The starting design was a helical minibinder of 92 residues, modelled against the strands and loops of its target, a translation elongation factor EFTu-like domain-containing protein. All structures and changes in binding described here came from computation, not from measurement.

Target sequence: MAEEKKDLGREVGRITHYFDKIGVAVIELSGELKVGDTIVVTSHEKEFEQKVDSIQVEHQQVQQARPGDAVGLKVSQPVKEGDMAYLKQV

Starting binder sequence: SNEFKRKLREILERQVKIFGEYDKEGRAVGPEIIDIIFESEDYADVVEEALEVAKKRVEKLKEIDPEKYEKLKKMINENLEIVREIKREMAQ

A model of the two together, with the target as the first chain:
Amino acid sequence: MAEEKKDLGREVGRITHYFDKIGVAVIELSGELKVGDTIVVTSHEKEFEQKVDSIQVEHQQVQQARPGDAVGLKVSQPVKEGDMAYLKQV
Amino acid sequence: SNEFKRKLREILERQVKIFGEYDKEGRAVGPEIIDIIFESEDYADVVEEALEVAKKRVEKLKEIDPEKYEKLKKMINENLEIVREIKREMAQ
């Protein structure tokens, strides 16, 4: 039996790079992201949640970032290019 | 030493500032991430990697703004050469 994927919520971005030596992911946003949001980062076989504590765009801490922005985010688990981020519904 | 860290930090901070002036969509690294980089043992490697990421991201500009693309690409390549020279000095 194949298992269906869970509904992960609205897609907000895609991992475009992972700095494994410092645990930082670069996420290219396809949706809005706000400080305080919780995202689910998933690849084919794993997922984890994390809270967005701060967002950096253009040397500035911002309260939200928009589709098309690239943001750096420290992540709690290793990720890879192509992994997806989803906004967890509250 | 501290001199190598200072030089590499200046390169990265300037690169991030210039991207902010020319390509709001291309920035991969901000001030908080810069601090994390230089707390790492591997800071020189991560600086080089960050510039390689910037090089990939600037490719999005090639069709959109070719003049800006060429200017940013040249600057990134020049900074990569400097970082690689610093890394060679660190290995002596």

The binder rested mainly on its third and fourth helices. From helix 3, Pro31, Ile33 and Ile36 lay against target His59, Val24 with Gly72, and Ile22, respectively, while Glu32 hydrogen-bonded to target Ser54 and Gln56. From helix 4, Val46, Glu49, Ala50 and Val53 covered target His17, Phe19, Lys21 and Ile22, flanked by salt bridges from Asp45 to target Lys21 and from Lys60 to target Glu28. Helix 1 reached target His59 through Val16 and the backbone of Lys17. Each trial was built on, and compared with, the best design so far, here called the template.

The first trial concerned p.Lys60Thr, under which predicted binding held. Binder Lys60, in helix 4, had paired with target Glu28, whereas the short, neutral threonine found no lasting partner. The salt bridge therefore appeared to contribute little. As with every replacement that brought no improvement, the template was left unchanged.

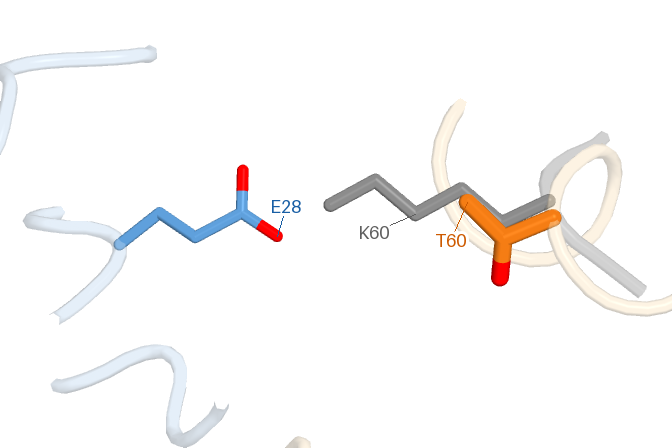
The p.Lys60Thr replacement beside target Glu28, with the old side chain in gray, the new one in orange and the target in blue. These views use one predicted model apiece and draw its polar contacts as dashes; the text goes by what most predictions agree on, which may be fewer bonds.

In models of the complex, the p.Ser40Met variant bound far less favorably than the template. Binder Ser40, a loop residue, had only grazed target Lys21 and Ile22, yet with methionine the binder could not be placed reliably. A long side chain may have had no room where the two loops met.

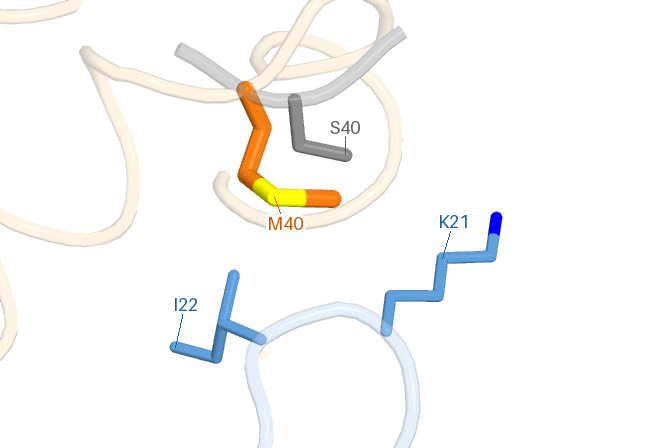
The p.Ser40Met replacement with target Lys21 and Ile22.

When p.Asp42Glu was introduced, the predicted verdict was essentially no change. The binder's loop residue leaned on target Lys21 in either form, and binder Val46 gained a contact with target Phe19. Glutamate kept the negative charge beside the lysine, and its extra methylene was apparently accommodated.

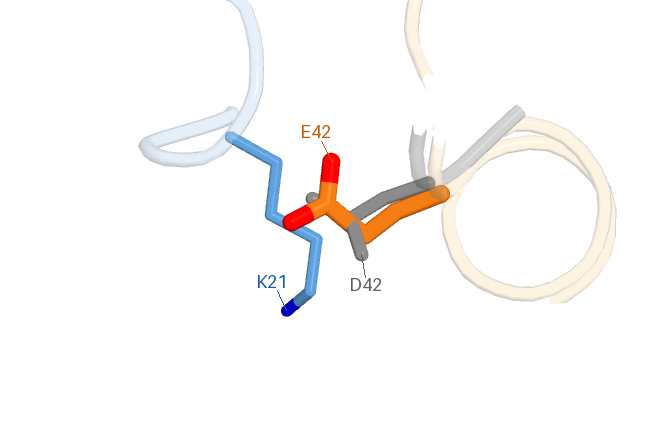
The p.Asp42Glu replacement with target Lys21.

For p.Val16Ser, the computed consequence was that binding stayed about level. Valine in helix 1 had rested against target His59, which the smaller, polar serine scarcely reached. This nonpolar contact thus seemed dispensable.

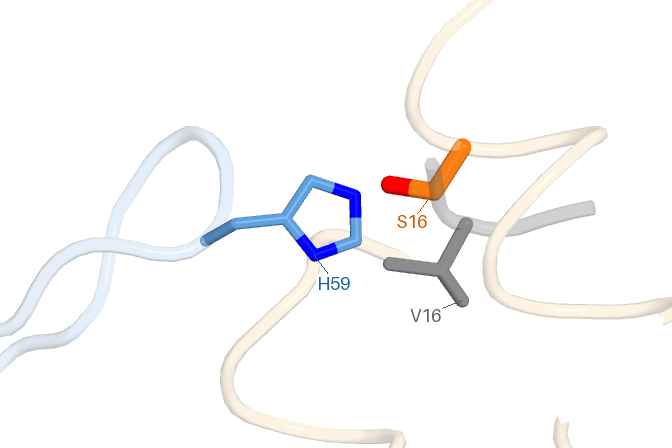
The p.Val16Ser replacement with target His59.

Modelled with the target, the p.Lys60Gln variant bound about as favorably as the template. Glutamine gave up the salt bridge to target Glu28 and made no stable contact of its own. Elsewhere, the backbone of binder Gly30 hydrogen-bonded to target Gln56, and binder Ile37 met target Ile22. Like threonine, glutamine suggested that position 60 did not need a charge.

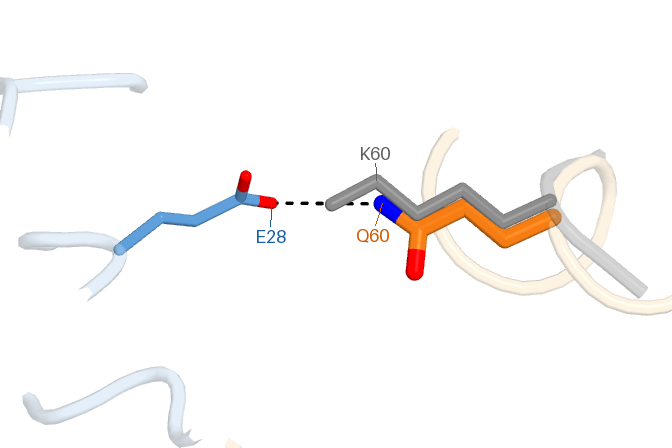
The p.Lys60Gln replacement with target Glu28.

With p.Val16His in place, the prediction was again one of little change. The histidine ring kept the contact with target His59 and extended to target Glu58, which also formed a salt bridge with binder Arg27. Neither trimming nor enlarging this helix 1 side chain had mattered, which pointed to a peripheral role.

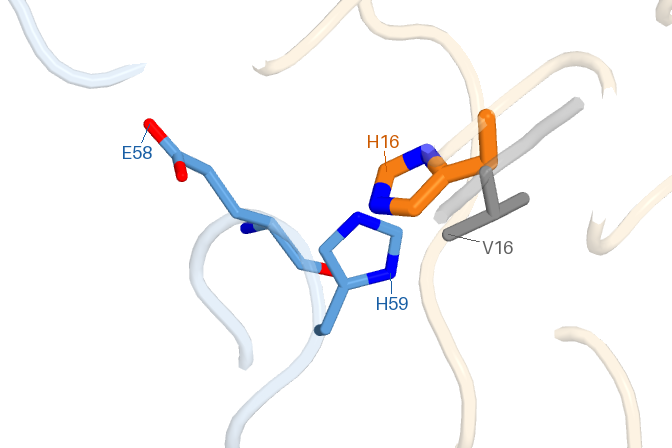
The p.Val16His replacement with target Glu58 and His59.

The next trial concerned p.Arg57Tyr, under which predicted binding improved. Arginine in helix 4 had brushed target Thr16, Val26 and Ala70, and tyrosine brushed only Thr16. Farther away, binder Ala28 settled against target Val71 and binder Arg27 paired with target Glu58, although that pairing had brought no benefit in the preceding trial. The local contacts did not explain the gain. Tyr57 was carried into the template.

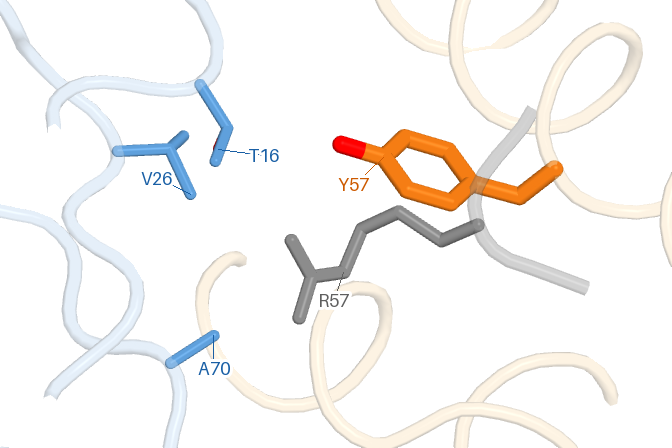
The p.Arg57Tyr replacement with target Thr16, Val26 and Ala70.

In the computed complex, the variant combining p.Ile36Leu and p.Ala50Gln bound far less favorably than the template. Ile36 in helix 3 had lain against target Ile22, and Ala50 in helix 4 against target Phe19, but the variant yielded no dependable arrangement. Glutamine may have been too large and polar beside the aromatic ring, or leucine the wrong shape for its site; the trial could not separate these possibilities.

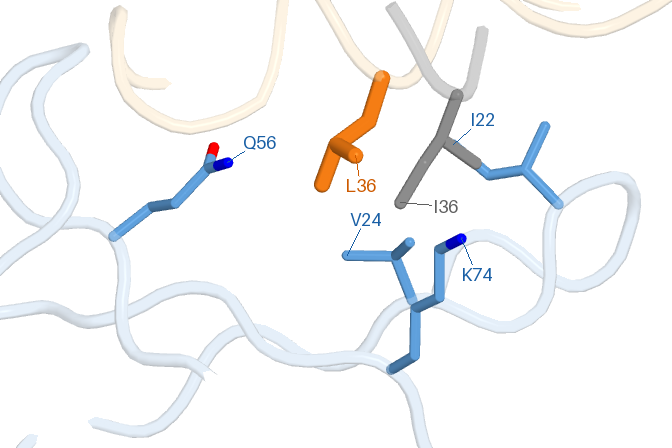
The p.Ile36Leu replacement with target Ile22, Val24, Gln56 and Lys74.

Once p.Asp45Pro was introduced, the expected verdict for binding was no real change. In this template binder Asp45 simply touched target Lys21, and proline let that contact lapse. Proline is often tolerated in the first turn of a helix, so its position near the start of helix 4 may have limited the cost.

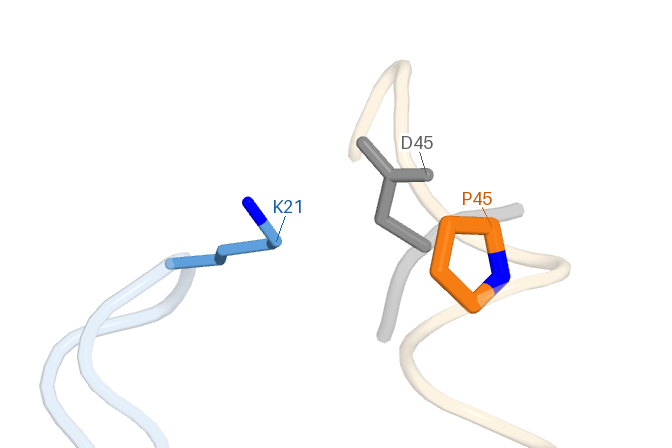
The p.Asp45Pro replacement with target Lys21.

For p.Ile33Leu, the computed consequence was weaker binding. Isoleucine in helix 3 had fitted against target Val24 and Gly72. Leucine retained only Val24, and binder Glu32 lost its hydrogen bond to target Gln56. Since the two side chains are isomers, shape was the likely cause, with isoleucine better filling the space above the glycine.

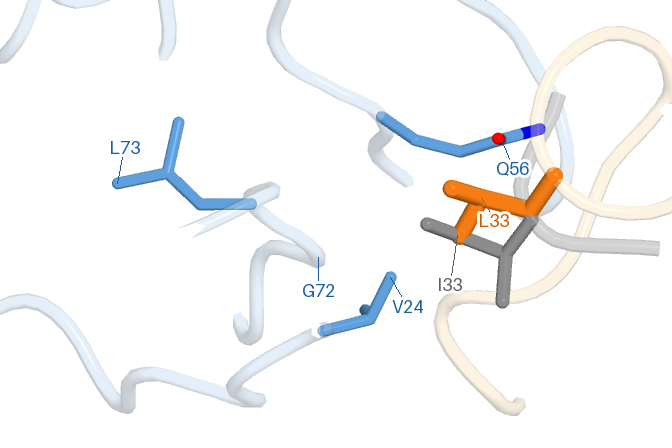
The p.Ile33Leu replacement with target Val24, Gln56, Gly72 and Leu73.

In models of the complex, the p.Ser40Phe variant bound much less favorably than the template. The light contact of the binder's serine with target Lys21 and Ile22 gave way to a complex of uncertain geometry. A rigid ring had now fared as poorly as flexible methionine, strengthening the inference that this loop position could not take bulk.

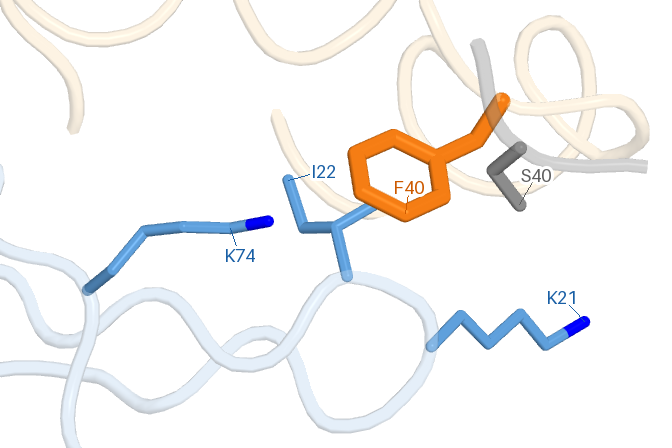
The p.Ser40Phe replacement with target Lys21, Ile22 and Lys74.

When p.Glu49Pro was introduced, the predicted verdict was severe impairment. Binder Glu49 had hydrogen-bonded to target His17 and lain along both that residue and target Phe19, despite the like charge of target Asp20 nearby. No trustworthy placement emerged with proline, which could not supply that bond and, lying deeper in helix 4 than position 45, probably distorted the helix as well.

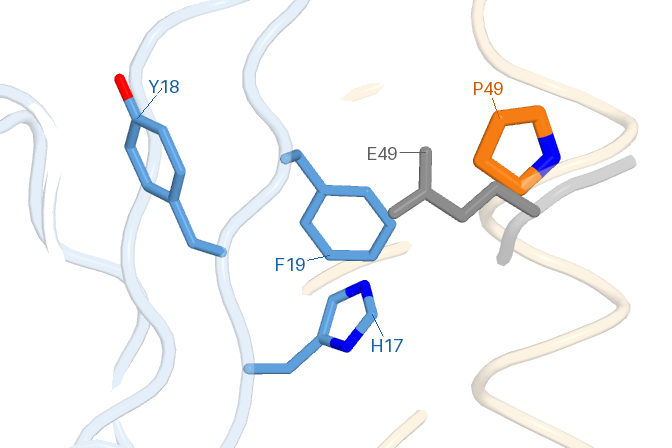
The p.Glu49Pro replacement with target His17, Tyr18 and Phe19.

The following trial concerned p.Glu25Phe, under which predicted binding improved. Glutamate in helix 2 had hydrogen-bonded to target Thr16 but sat close to the similarly charged target Glu28. Phenylalanine instead lay against target Phe19 and Val26. In addition, binder Lys24 reached target Ala70, and binder Ala28 formed a backbone-to-backbone hydrogen bond with target Gly72. The gain plausibly came from covering a hydrophobic patch on the strands while relieving a repulsion. Phe25 joined Tyr57 in the template.

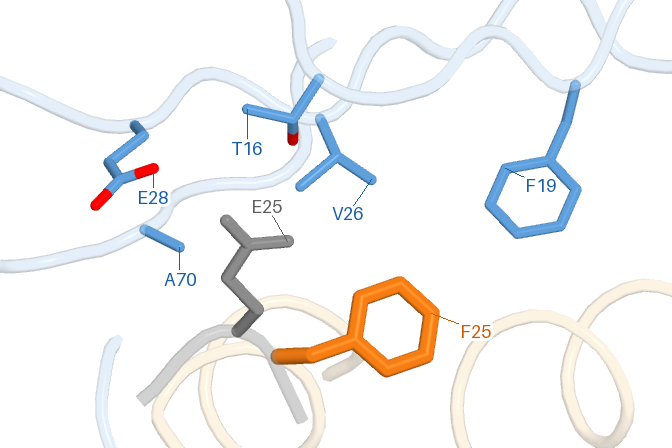
The p.Glu25Phe replacement with target Thr16, Phe19, Val26, Glu28 and Ala70.

Modelled with the target, the variant carrying p.Ile36Tyr and p.Glu49Asn bound far less favorably than the template. Binder Tyr36 kept target Val24 and Lys74, exchanged target Ile22 for Leu73, and hydrogen-bonded to target Ser54. Binder Asn49 kept target Phe19 but lost target His17. The whole binder shifted, and although its Asp45 regained a salt bridge to target Lys21, its Phe25 left target Phe19 and Val26 and its Lys24 left target Ala70. Either replacement could have been responsible, and the new polar contacts seemingly did not repay the lost packing.

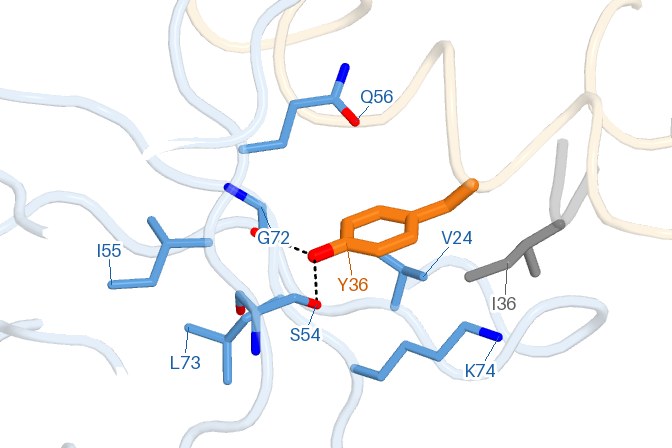
The p.Ile36Tyr replacement with target residues including Val24, Ser54, Leu73 and Lys74.

With p.Phe25Ile and p.Val53Asn introduced together, the prediction was essentially no change. Binder Ile25 still covered target Phe19 and Val26 and also touched target His17, to which Asn53 in helix 4 now hydrogen-bonded in place of the valine's packing. Binder Ala28 gained target Val26 but lost its backbone bond to target Gly72, and binder Lys24 withdrew from target Ala70. An aliphatic residue might therefore serve at position 25, although opposing effects of the two replacements could not be excluded. The template kept Phe25 and Val53.

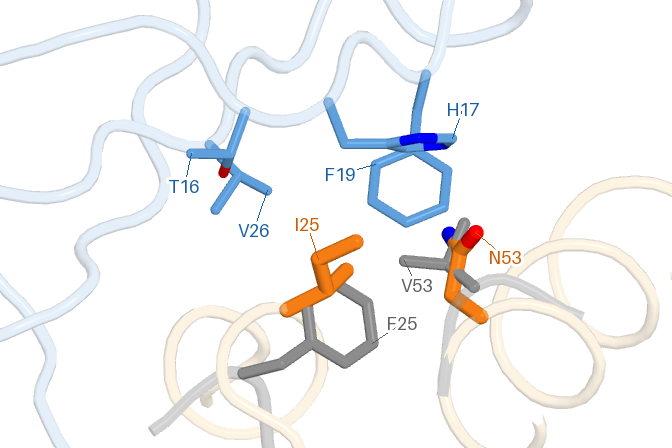
The p.Phe25Ile and p.Val53Asn replacements with target Thr16, His17, Phe19 and Val26.

For p.Ser40Thr together with p.Glu49Lys, the computed consequence was much weaker binding. Binder Ser40 had skirted target Lys21 and Ile22, and binder Glu49 had engaged target His17 and Phe19; the variant could not be positioned with any certainty. Lysine might have been expected to suit the nearby target Asp20, but any such benefit was apparently outweighed by disturbance at His17, by threonine's added branch in the loop, or by both.

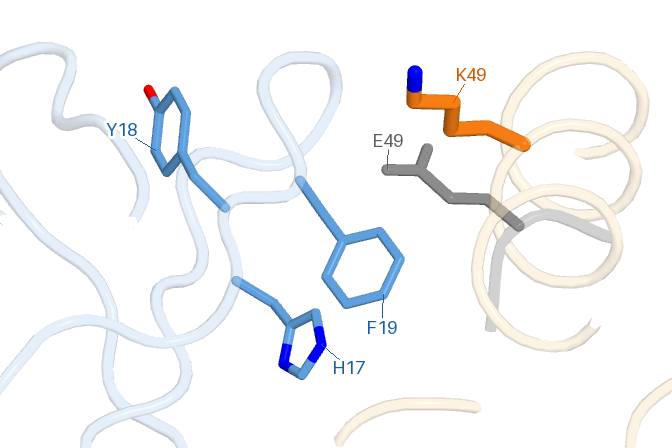
The p.Glu49Lys replacement with target His17, Tyr18 and Phe19.

In the computed complex, the p.Val46Tyr variant bound far less favorably than the template. Valine in helix 4 had nestled among target Phe19, Lys21 and Ile22, and no credible binding geometry was found with tyrosine. The recess was probably too small for a phenol ring.

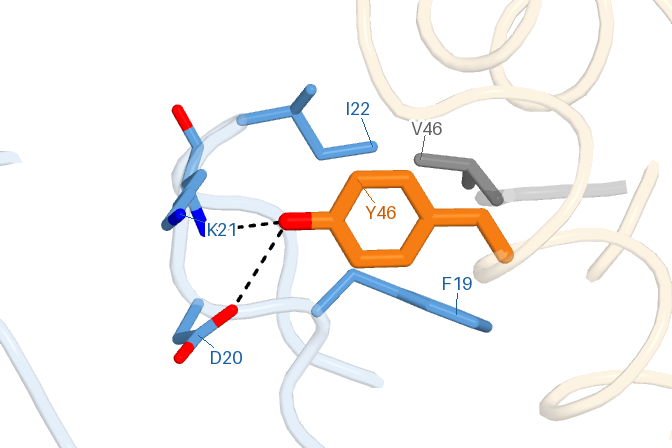
The p.Val46Tyr replacement with target Phe19, Asp20, Lys21 and Ile22.

When p.Arg27Lys and p.Glu49Thr were introduced, the predicted verdict was severe impairment. In helix 2, lysine preserved the arginine's contact with target Glu58, adding a salt bridge to it and backbone hydrogen bonds with target Glu58 and His59. Binder Thr49 retained target Phe19 but lost target His17, which binder Phe25 now touched. Binder Ala28 also lost its bond to target Gly72, and binder Val46 its contact with target Phe19. The recurrence of position 49 among the poor outcomes cast suspicion on the threonine, though neither replacement was tested alone.

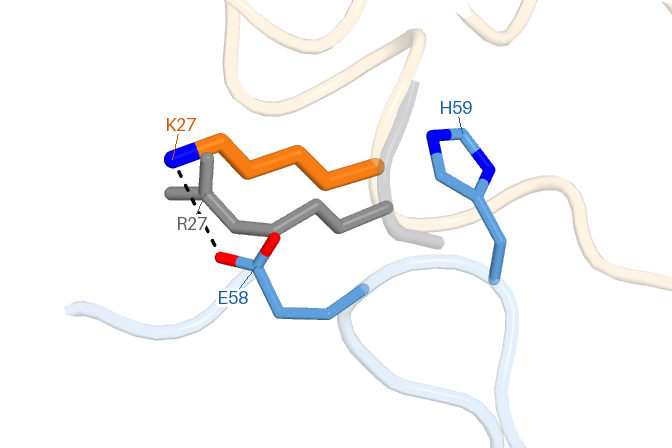
The p.Arg27Lys replacement with target Glu58 and His59.

A further trial concerned p.Val29Ile with p.Tyr57Arg, under which predicted binding improved greatly. Val29, in a binder loop, had hardly reached target His59; isoleucine hydrogen-bonded to it through the backbone and laid its longer side chain on target Phe19. Binder Tyr57 had by now acquired a hydrogen bond to target Thr16, which the restored arginine traded for a salt bridge with target Glu28. The backbone of binder Gly26 also bonded to target His59, while binder Val16 left that residue and binder Ala28 lost its bond to target Gly72. Fuller burial of Phe19 and the new charge pair may both have helped, and both replacements were kept.

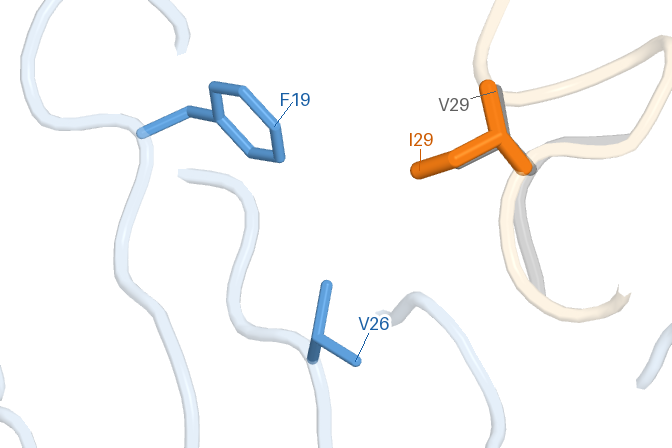
The p.Val29Ile replacement with target Phe19 and Val26.

This variant was the best design overall, with a confidently modelled interface and far better predicted binding than the starting design. Because position 57 had returned to arginine, it differed from the start only by p.Glu25Phe and p.Val29Ile.

Final binder sequence: SNEFKRKLREILERQVKIFGEYDKFGRAIGPEIIDIIFESEDYADVVEEALEVAKKRVEKLKEIDPEKYEKLKKMINENLEIVREIKREMAQ

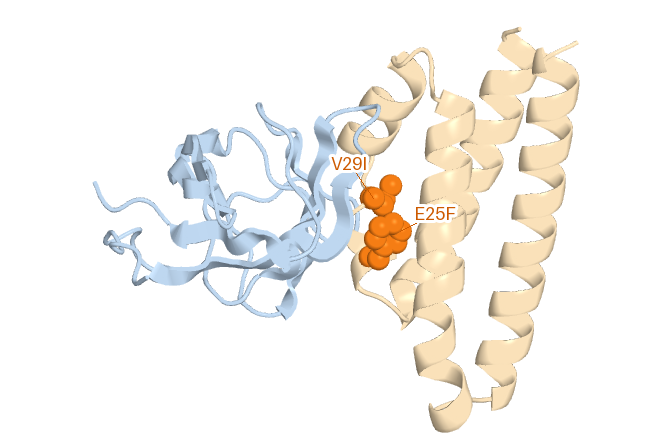
The final complex, with the target in pale blue, the binder in pale orange and the side chains that differ from the start as orange spheres.

Taken together, the predictions favored a binder that covered the target's Phe19, Ile22, Val24 and Val26 with closely fitted hydrophobic side chains. On the binder, this meant phenylalanine or perhaps isoleucine at position 25, isoleucine at 29, 33 and 36, valine at 46 and alanine at 50, although positions 29, 36 and 50 were varied only in combination. Around this core, the favored design kept a small serine at 40, Glu49 bonded to target His17, Glu32 bonded to target Ser54 and Gln56, backbone bonds to target His59, and Arg57 opposite target Glu28. The preference at 57 may have depended on context, since tyrosine had done better before positions 25 and 29 were changed.

The predictions disfavored bulk at binder positions 40 and 46, leucine at 33, an acidic residue at 25, and every variant lacking Glu49, though only proline was tested there alone. Binder positions 16, 42, 45 and 60 tolerated the replacements tried, which suggested that this target rewarded a close fit over its hydrophobic strands more than contacts at the rim.